Target, a probable tail fiber assembly protein from Acyrthosiphon pisum secondary endosymbiont phage 1: MDCNRMVIMNSVNEETYYFGQRKLAWFAGSMKKDYIEAGSWDDKAKAVPYSVYREFALNPAPIGKTLGISEKGDPIWVDIPPKTKHQLITEAEDKKSGLMQGAREVISPLQDAIDLEMATQEETQKLTAWKRYRVLLNRLDTSNAPDIDWPKKPE

Starting minibinder, 92 residues: SIVEVDVLVKDSPATDPNYVRVLTLEFENNGDKIKATLKFNKDGKADATATDEKGLIESIEAQQISPESPNDIEIDIFYKDGSIAVALLVLN

Co-folded model of the target and the binder:
């Protein structure tokens, strides 16, 4: 049995909550000094009733919706916007990076077997296929995301 | 307000097959001494009970925050006056 430390946030439902109109963020008013010190406070933050905070900050968004801001500065649920070109490129780059890492993990022990003259015919064929796959991945241009011709992963 | 308190923790294997872990907590909040028993199922949700010296607590709820962090425990304290306190316990 140990003596431990525990953090207690009292009266969480009686706190004054703020909605950050520039950052689409939520603030507890009692922690304003801490947010300012951290550089995260929104100087246009608007106080909201607890019912608004509960609906928009504490509940998950409805299916197909995300948090937005109305013309009056209030939180609203809006449709999830289509991904931007930049977002699509970033997702494609992440996918390419993951596939490259997976290929390296397959290739590395097969290359060791070749280097030690211990490779079977099956291991040699597998190495060739995976090296070809990695070459095609490396040449892949992600700037045309999402219209990308992903090379077929070897079996 | 946000406060940091000392808590006495007893972490025990469960004797009831419906539970995998039992935590017994003793701590003080706003001058009220609280004893809580948290009996966790395999999904990380607890059957939680509490008694407190001043009789201010209506009920408590507790759960592990995620399967990946089983020693991070959230405890919600529901007071009879309608106020809610949220405690975060991090073991080890």
């Amino acid at each position: 049995m140990d003596c431990n430390r525990m953090v207690i946030m009292n009266s969480v439902n009686e706190e004054t909550y703020y909605f950050g109109q520039r950052k689409l963020a939520w603030f507890a008013g009692s922690m304003k000094k801490d947010y300012i010190e951290a550089g995260s406070w929104d100087d246009k933050a608007k106080a909201v009733p607890y019912s608004v905070y509960r609906e928009f900050a504490l509940n998950p968004a409805p299916i197909g919706k995300t948090l937005g801001i109305s013309e009056k500065g209030d939180p609203i649920w809006v449709d999830i916007p289509p991904k931007t070109k930049h977002q699509l490129i970033t997702e494609a780059e992440d996918k390419k990076s993951g596939l490259m890492q997976g290929a390296r993990e397959v290739i590395s022990p097969l290359q060791d077997a070749i280097d030690l003259e211990m490779a079977t015919q099956e291991e040699t064929q597998k190495l060739t296929a995976w090296k070809r796959y990695r070459v095609l991945l490396n040449r892949l241009d992600t700037s045309n995301a999402p219209d990308i011709d992903w090379p077929k992963k070897p079996e | 307000s946000i406060v940091e308190v000392d808590v006495l923790v007893k972490d025990s294997p469960a004797t009831d097959p419906n539970y995998v872990r039992v935590l017994t907590l003793e701590f003080e909040n706003n001058g009220d001494k609280i004893k809580a028993t948290l009996k966790f199922n395999k999904d990380g949700k607890a059957d939680a009970t509490a008694t407190d010296e001043k009789g201010l607590i209506e009920s408590i709820e507790a759960q592990q925050i995620s399967p990946e962090s089983p020693n991070d425990i959230e405890i919600d304290i529901f007071y009879k006056d309608g106020s809610i306190a949220v405690a975060l316990l991090v073991l080890n």

The site centered on the target strand from D2 to M9. The binder's first and seventh strands flanked it, pairing through backbone hydrogen bonds. Binder V5 and F27 covered the target's hydrophobic M6 and I8, while binder E4 and D6 formed salt bridges with target R5.

All structures were predicted, and all outcomes were computed from their interfaces rather than measured.

## Mutant 1

S1Q/I84V/V86L/V90K came out about level with the start, which remained the working design. Binder positions 1, 84 and 86 kept their backbone hydrogen bonds, which need no particular side chain. The longer L86 reached target L58 without evident benefit, and K90 stayed at the margin of the interface.

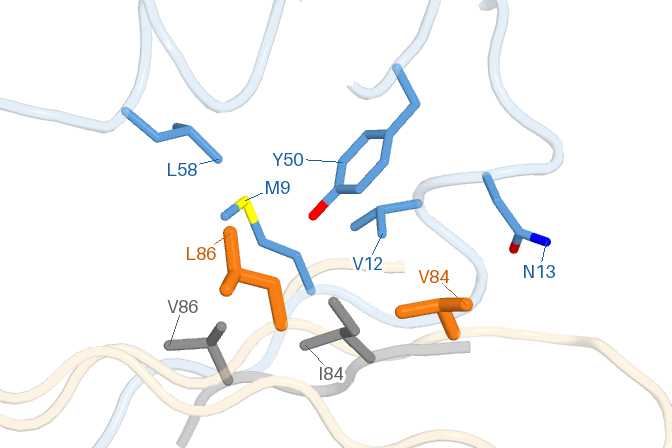
I84V and V86L near target M9, V12, N13 and L58, with old side chains gray, new ones orange and target residues blue. These views use one predicted model apiece and draw its polar contacts as dashes; some don't hold up in repeat predictions, and the text doesn't count them.

## Mutant 2

The calculation favored Q63R/E68F/N92K, which became the working design. Neither Q63, on the binder's fifth strand, nor loop residue E68 had held a steady contact. R63 now lay against target W26 and Y53, hydrogen bonding to the W26 backbone and to Y53, while F68 met target L24. K92 made no lasting contact, so the gain probably came from the other two mutations, though neither was isolated.

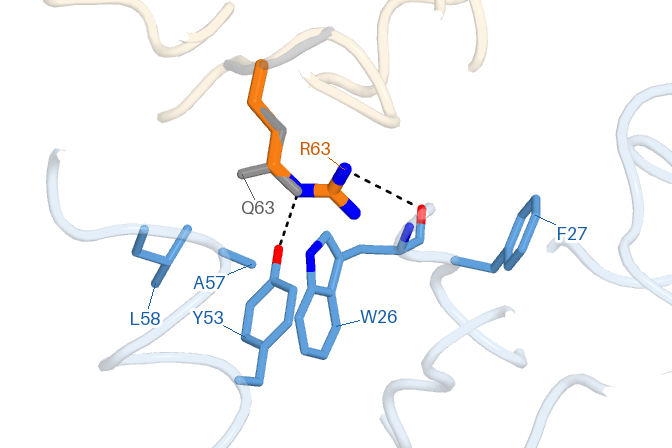
Q63R near target W26 and Y53, with the old binder superimposed on the new pose.

## Mutant 3

D6Q/E74Y/V86Y was strongly disfavored and discarded. Binder D6 had paired with target R5, E74 had hydrogen bonded to target Y35 and the A28 backbone, and V86 had rested on target V12 and M31. The mutant could not be placed reliably. Losing two charges or adding two bulky rings could be responsible.

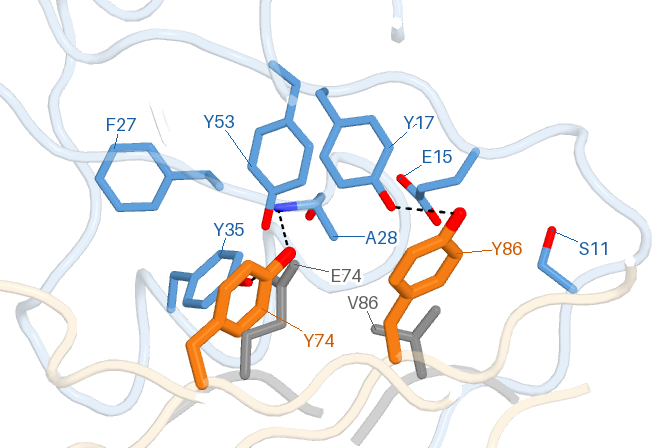
V86Y and E74Y among target Y17, A28, Y35 and Y53.

## Mutant 4

T15D/S66N/L88H/V90P was favored and carried forward. On the seventh strand, H88 kept the backbone bond to target V7 but traded leucine's packing against target D34 and Y35 for A28 and M31, adding a hydrogen bond to target E15. P90 settled against target N4 and R5. In the loops, N66 lost serine's bond to the target L24 backbone, and D15 made no steady contact. Histidine's ability to both pack and hydrogen bond plausibly helped.

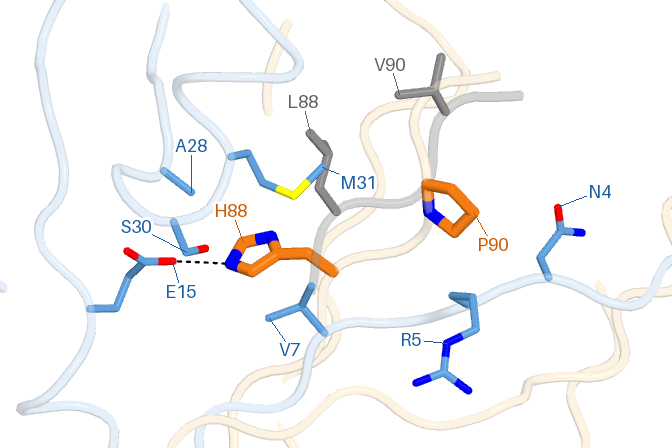
L88H and V90P with target N4, R5, E15, A28 and M31.

## Mutant 5

The calculation strongly disfavored S1T/R63W/H88S, and it was dropped. No dependable binding arrangement emerged. Serine is probably too short to replace binder H88 against target E15, A28 and M31, but tryptophan might also fit poorly where R63 had touched target L58.

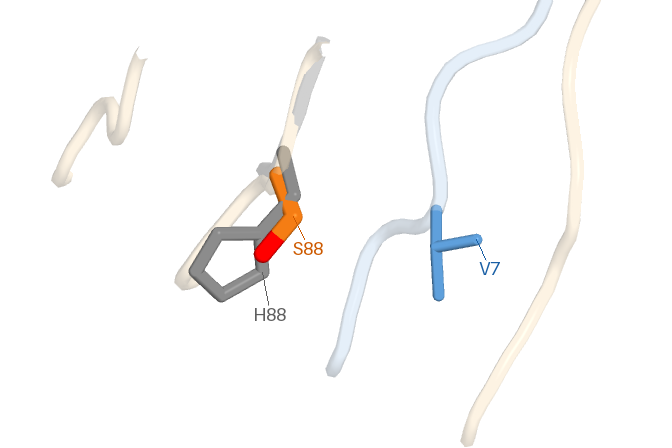
H88S beside target V7, with the old binder superimposed on the new pose.

## Mutant 6

I65L/F68E/S83T/H88M was also heavily disfavored and set aside. The predicted complex was too uncertain to show new contacts. The binder had given up the F68 ring against target K23 and A25, and methionine could not donate histidine's hydrogen bond to target E15. No single mutation could be blamed.

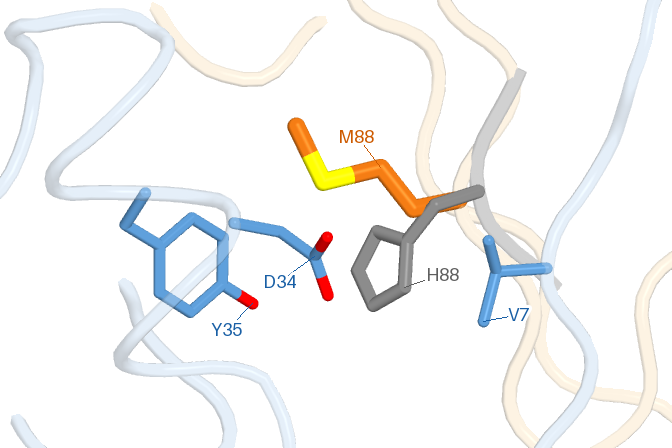
H88M near target V7, D34 and Y35, with the old binder superimposed on the new pose.

## Mutant 7

S1R/N66I/P67W was neither favored nor disfavored, so the working design stood. R1 preserved serine's backbone bonds to target N10 and E14. In the loop, W67 lay against target A25 and W26, but I66 held no contact and binder D72 lost its hydrogen bond to target Y35. Gains and losses may have cancelled.

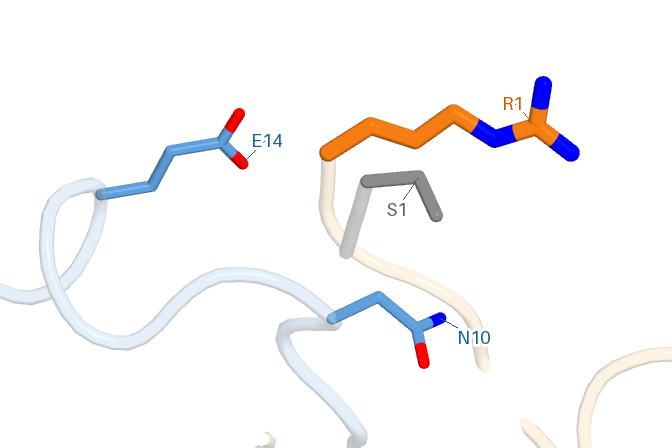
S1R alongside target N10 and E14.

## Mutant 8

The calculation was indifferent to V3I/N29L/F68D, which was not kept. I3 and L29 still covered target I8, although leucine lost asparagine's hydrogen bond to target N10. D68 replaced aromatic packing with a salt bridge to target K23, suggesting another way to engage that loop.

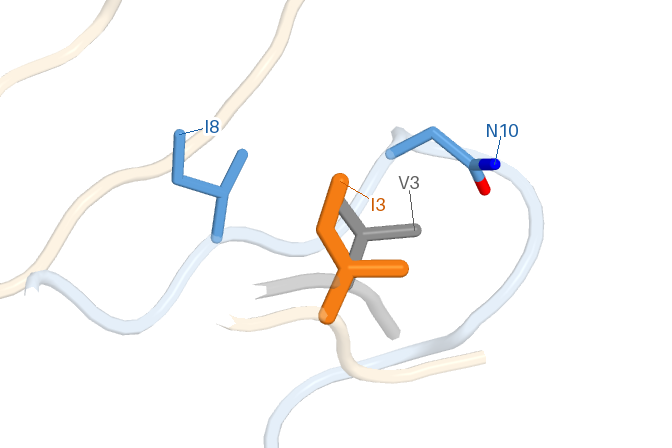
V3I next to target I8 and N10.

## Mutant 9

V7E made little difference and was not adopted. This first-strand position lost its backbone pairing with target N4 but still packed against N4 and M6, and it gained hydrogen bonds to the target backbone at R5 and M6. These may have offset other losses, including the salt bridge from binder E4 to target R5.

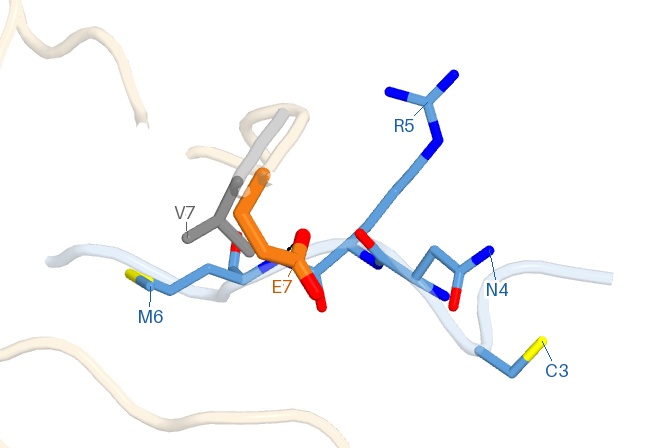
V7E along target C3, N4, R5 and M6.

## Mutant 10

E74L/F78W/L91K was disfavored by a wide margin and rejected. Sixth-strand E74 had hydrogen bonded to target Y17 and Y53, which a leucine side chain cannot do. Loop residue L91 had leaned on target D34 and Y35, while F78 had only grazed target R54. Without a credible modelled complex, the cause stayed unresolved.

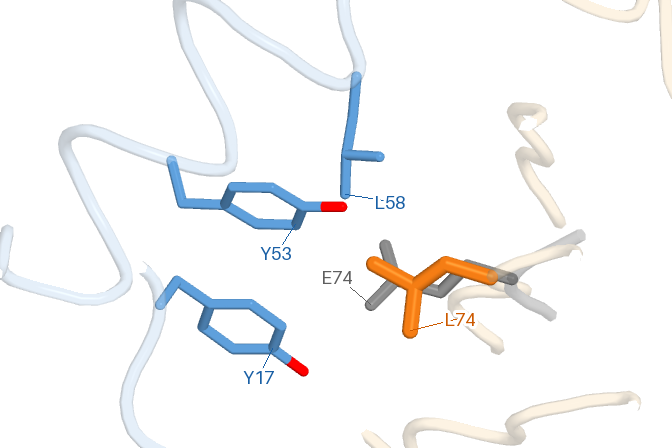
E74L with target Y17, Y53 and L58.

## Mutant 11

V3Q/L8K/N29I/K45N was roughly neutral, leaving the working design in place. Q3 and I29 maintained packing against target I8, though I29 lost the hydrogen bond to target N10. K8 touched target M1 but no longer C3, and binder position 45 was peripheral either way. These positions appeared fairly tolerant.

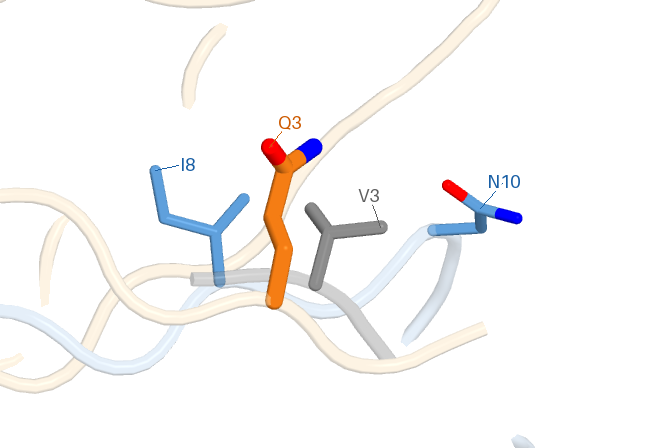
V3Q next to target I8 and N10.

## Mutant 12

K45V/R63F/F68Y/V86W was strongly disfavored by the calculation and went no further. Its placement on the target was unreliable. Binder V86 had paired with the target M9 backbone and packed against V12. Leucine had been tolerated here, whereas tyrosine and tryptophan both accompanied large losses, hinting at limited room. Replacing binder R63 could also have contributed.

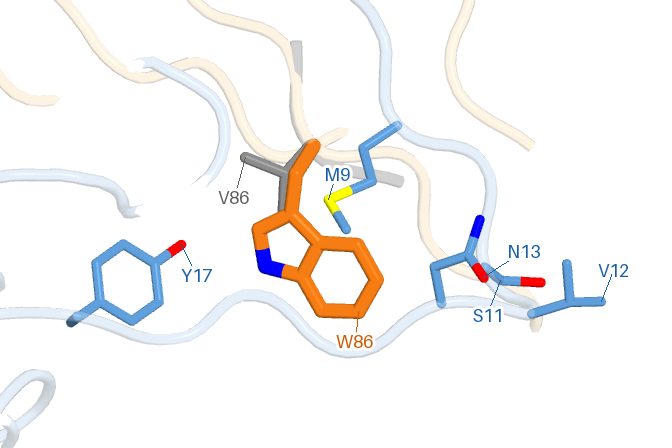
V86W among target M9, S11, V12 and Y17.

## Mutant 13

H88L, a return to the starting residue, was strongly disfavored, so histidine stayed. Leucine retained the backbone bond to target V7 but lost the hydrogen bond to E15 and the packing against A28 and M31. This single mutation showed that the working design depended on H88, probably through those contacts, and may partly explain mutants 5 and 6.

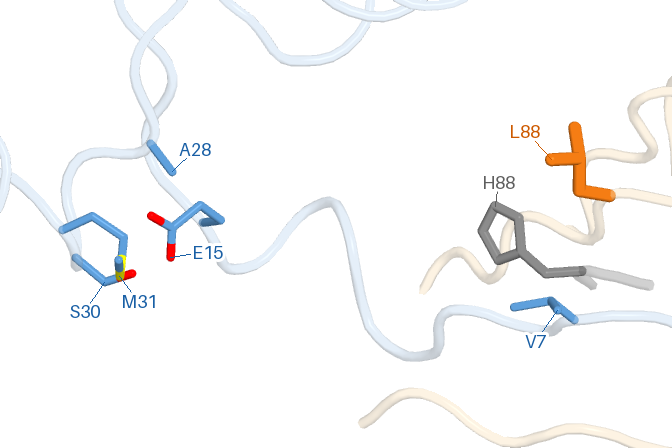
H88L with target V7, E15, A28 and M31.

## Mutant 14

I2T was favored by the calculation and joined the working design. At the start of the first strand, threonine kept isoleucine's packing against target M9 and added a hydrogen bond to target E14. Both residues are beta-branched and suit strands, so the hydroxyl was the likely advantage. Binder S69 also gained a hydrogen bond to target S40.

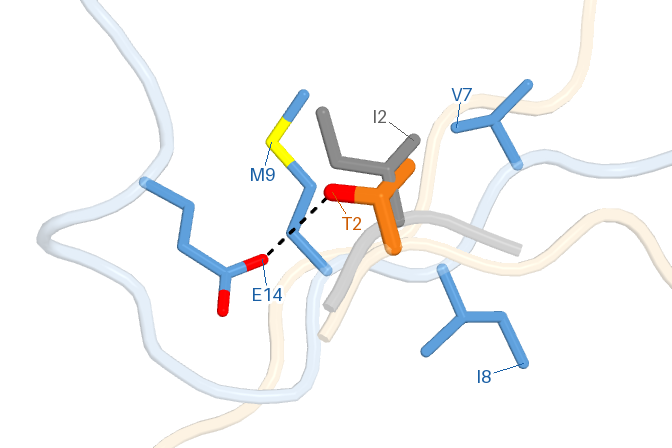
I2T beside target M9 and E14.

## Mutant 15

The calculation disfavored I65L, and isoleucine was retained. In its loop, I65 had covered target W26, F27 and A28. Leucine instead packed against target W26 and Y53 and paired with the W26 backbone. Meanwhile, binder T2 lost target M9 and E14, suggesting that a change in branching can disturb other parts of the interface.

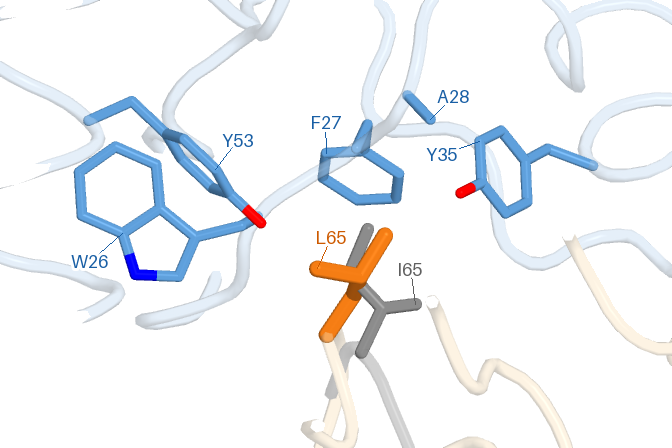
I65L among target W26, F27, A28 and Y53.

## Mutant 16

S69I was disfavored and left out. This loop residue still touched target Y35, but its hydrogen bond to target S40 gave way to simple packing. The missing hydroxyl may explain the result, together with lost packing at binder T2, E4 and V9.

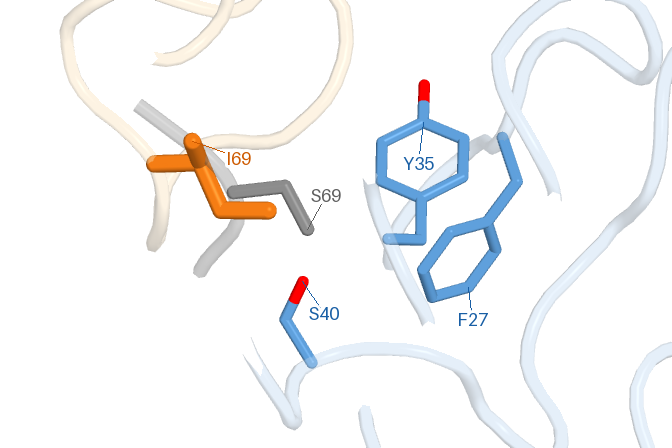
S69I near target F27, Y35 and S40.

## The resulting design

Mutant 14 was the best overall: STVEVDVLVKDSPADDPNYVRVLTLEFENNGDKIKATLKFNKDGKADATATDEKGLIESIEARQINPFSPNDIEIDIFYKDGSIAVAHLPLK

It carried I2T/T15D/Q63R/S66N/E68F/L88H/V90P/N92K and was strongly favored over the start, although confidence in its predicted interface was only moderate.

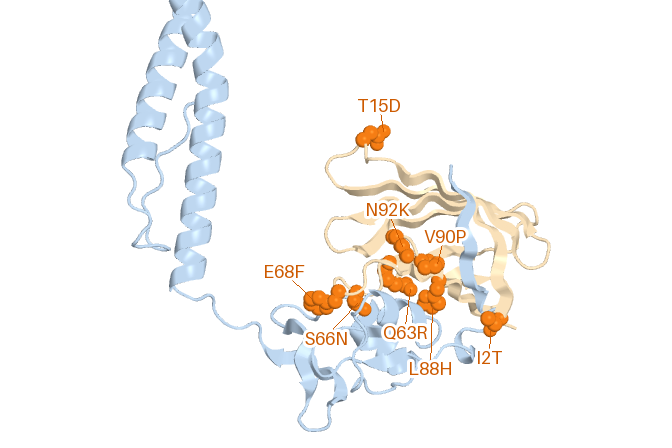
The final complex, with the target pale blue, the binder pale orange and side chains differing from the start as orange spheres.

The predictions favor a binder that pairs with both edges of target strand D2 to M9, with hydrophobic residues at binder positions 5 and 27 over target M6 and I8, and acids at 4 and 6 beside target R5. Single mutations best support four binder choices: histidine at 88 for target E15, A28 and M31, threonine at 2 for target M9 and E14, isoleucine at 65 for target W26 to A28, and serine at 69 for target S40.

Less certainly, the combined mutations support arginine at binder position 63, glutamate at 74 facing target Y17 and Y53, and a modest aliphatic residue at 86. The predictions argue against aromatic rings at 63 or 86, and against trading the hydrogen-bonding side chains at 2, 69 and 88 for purely hydrophobic ones.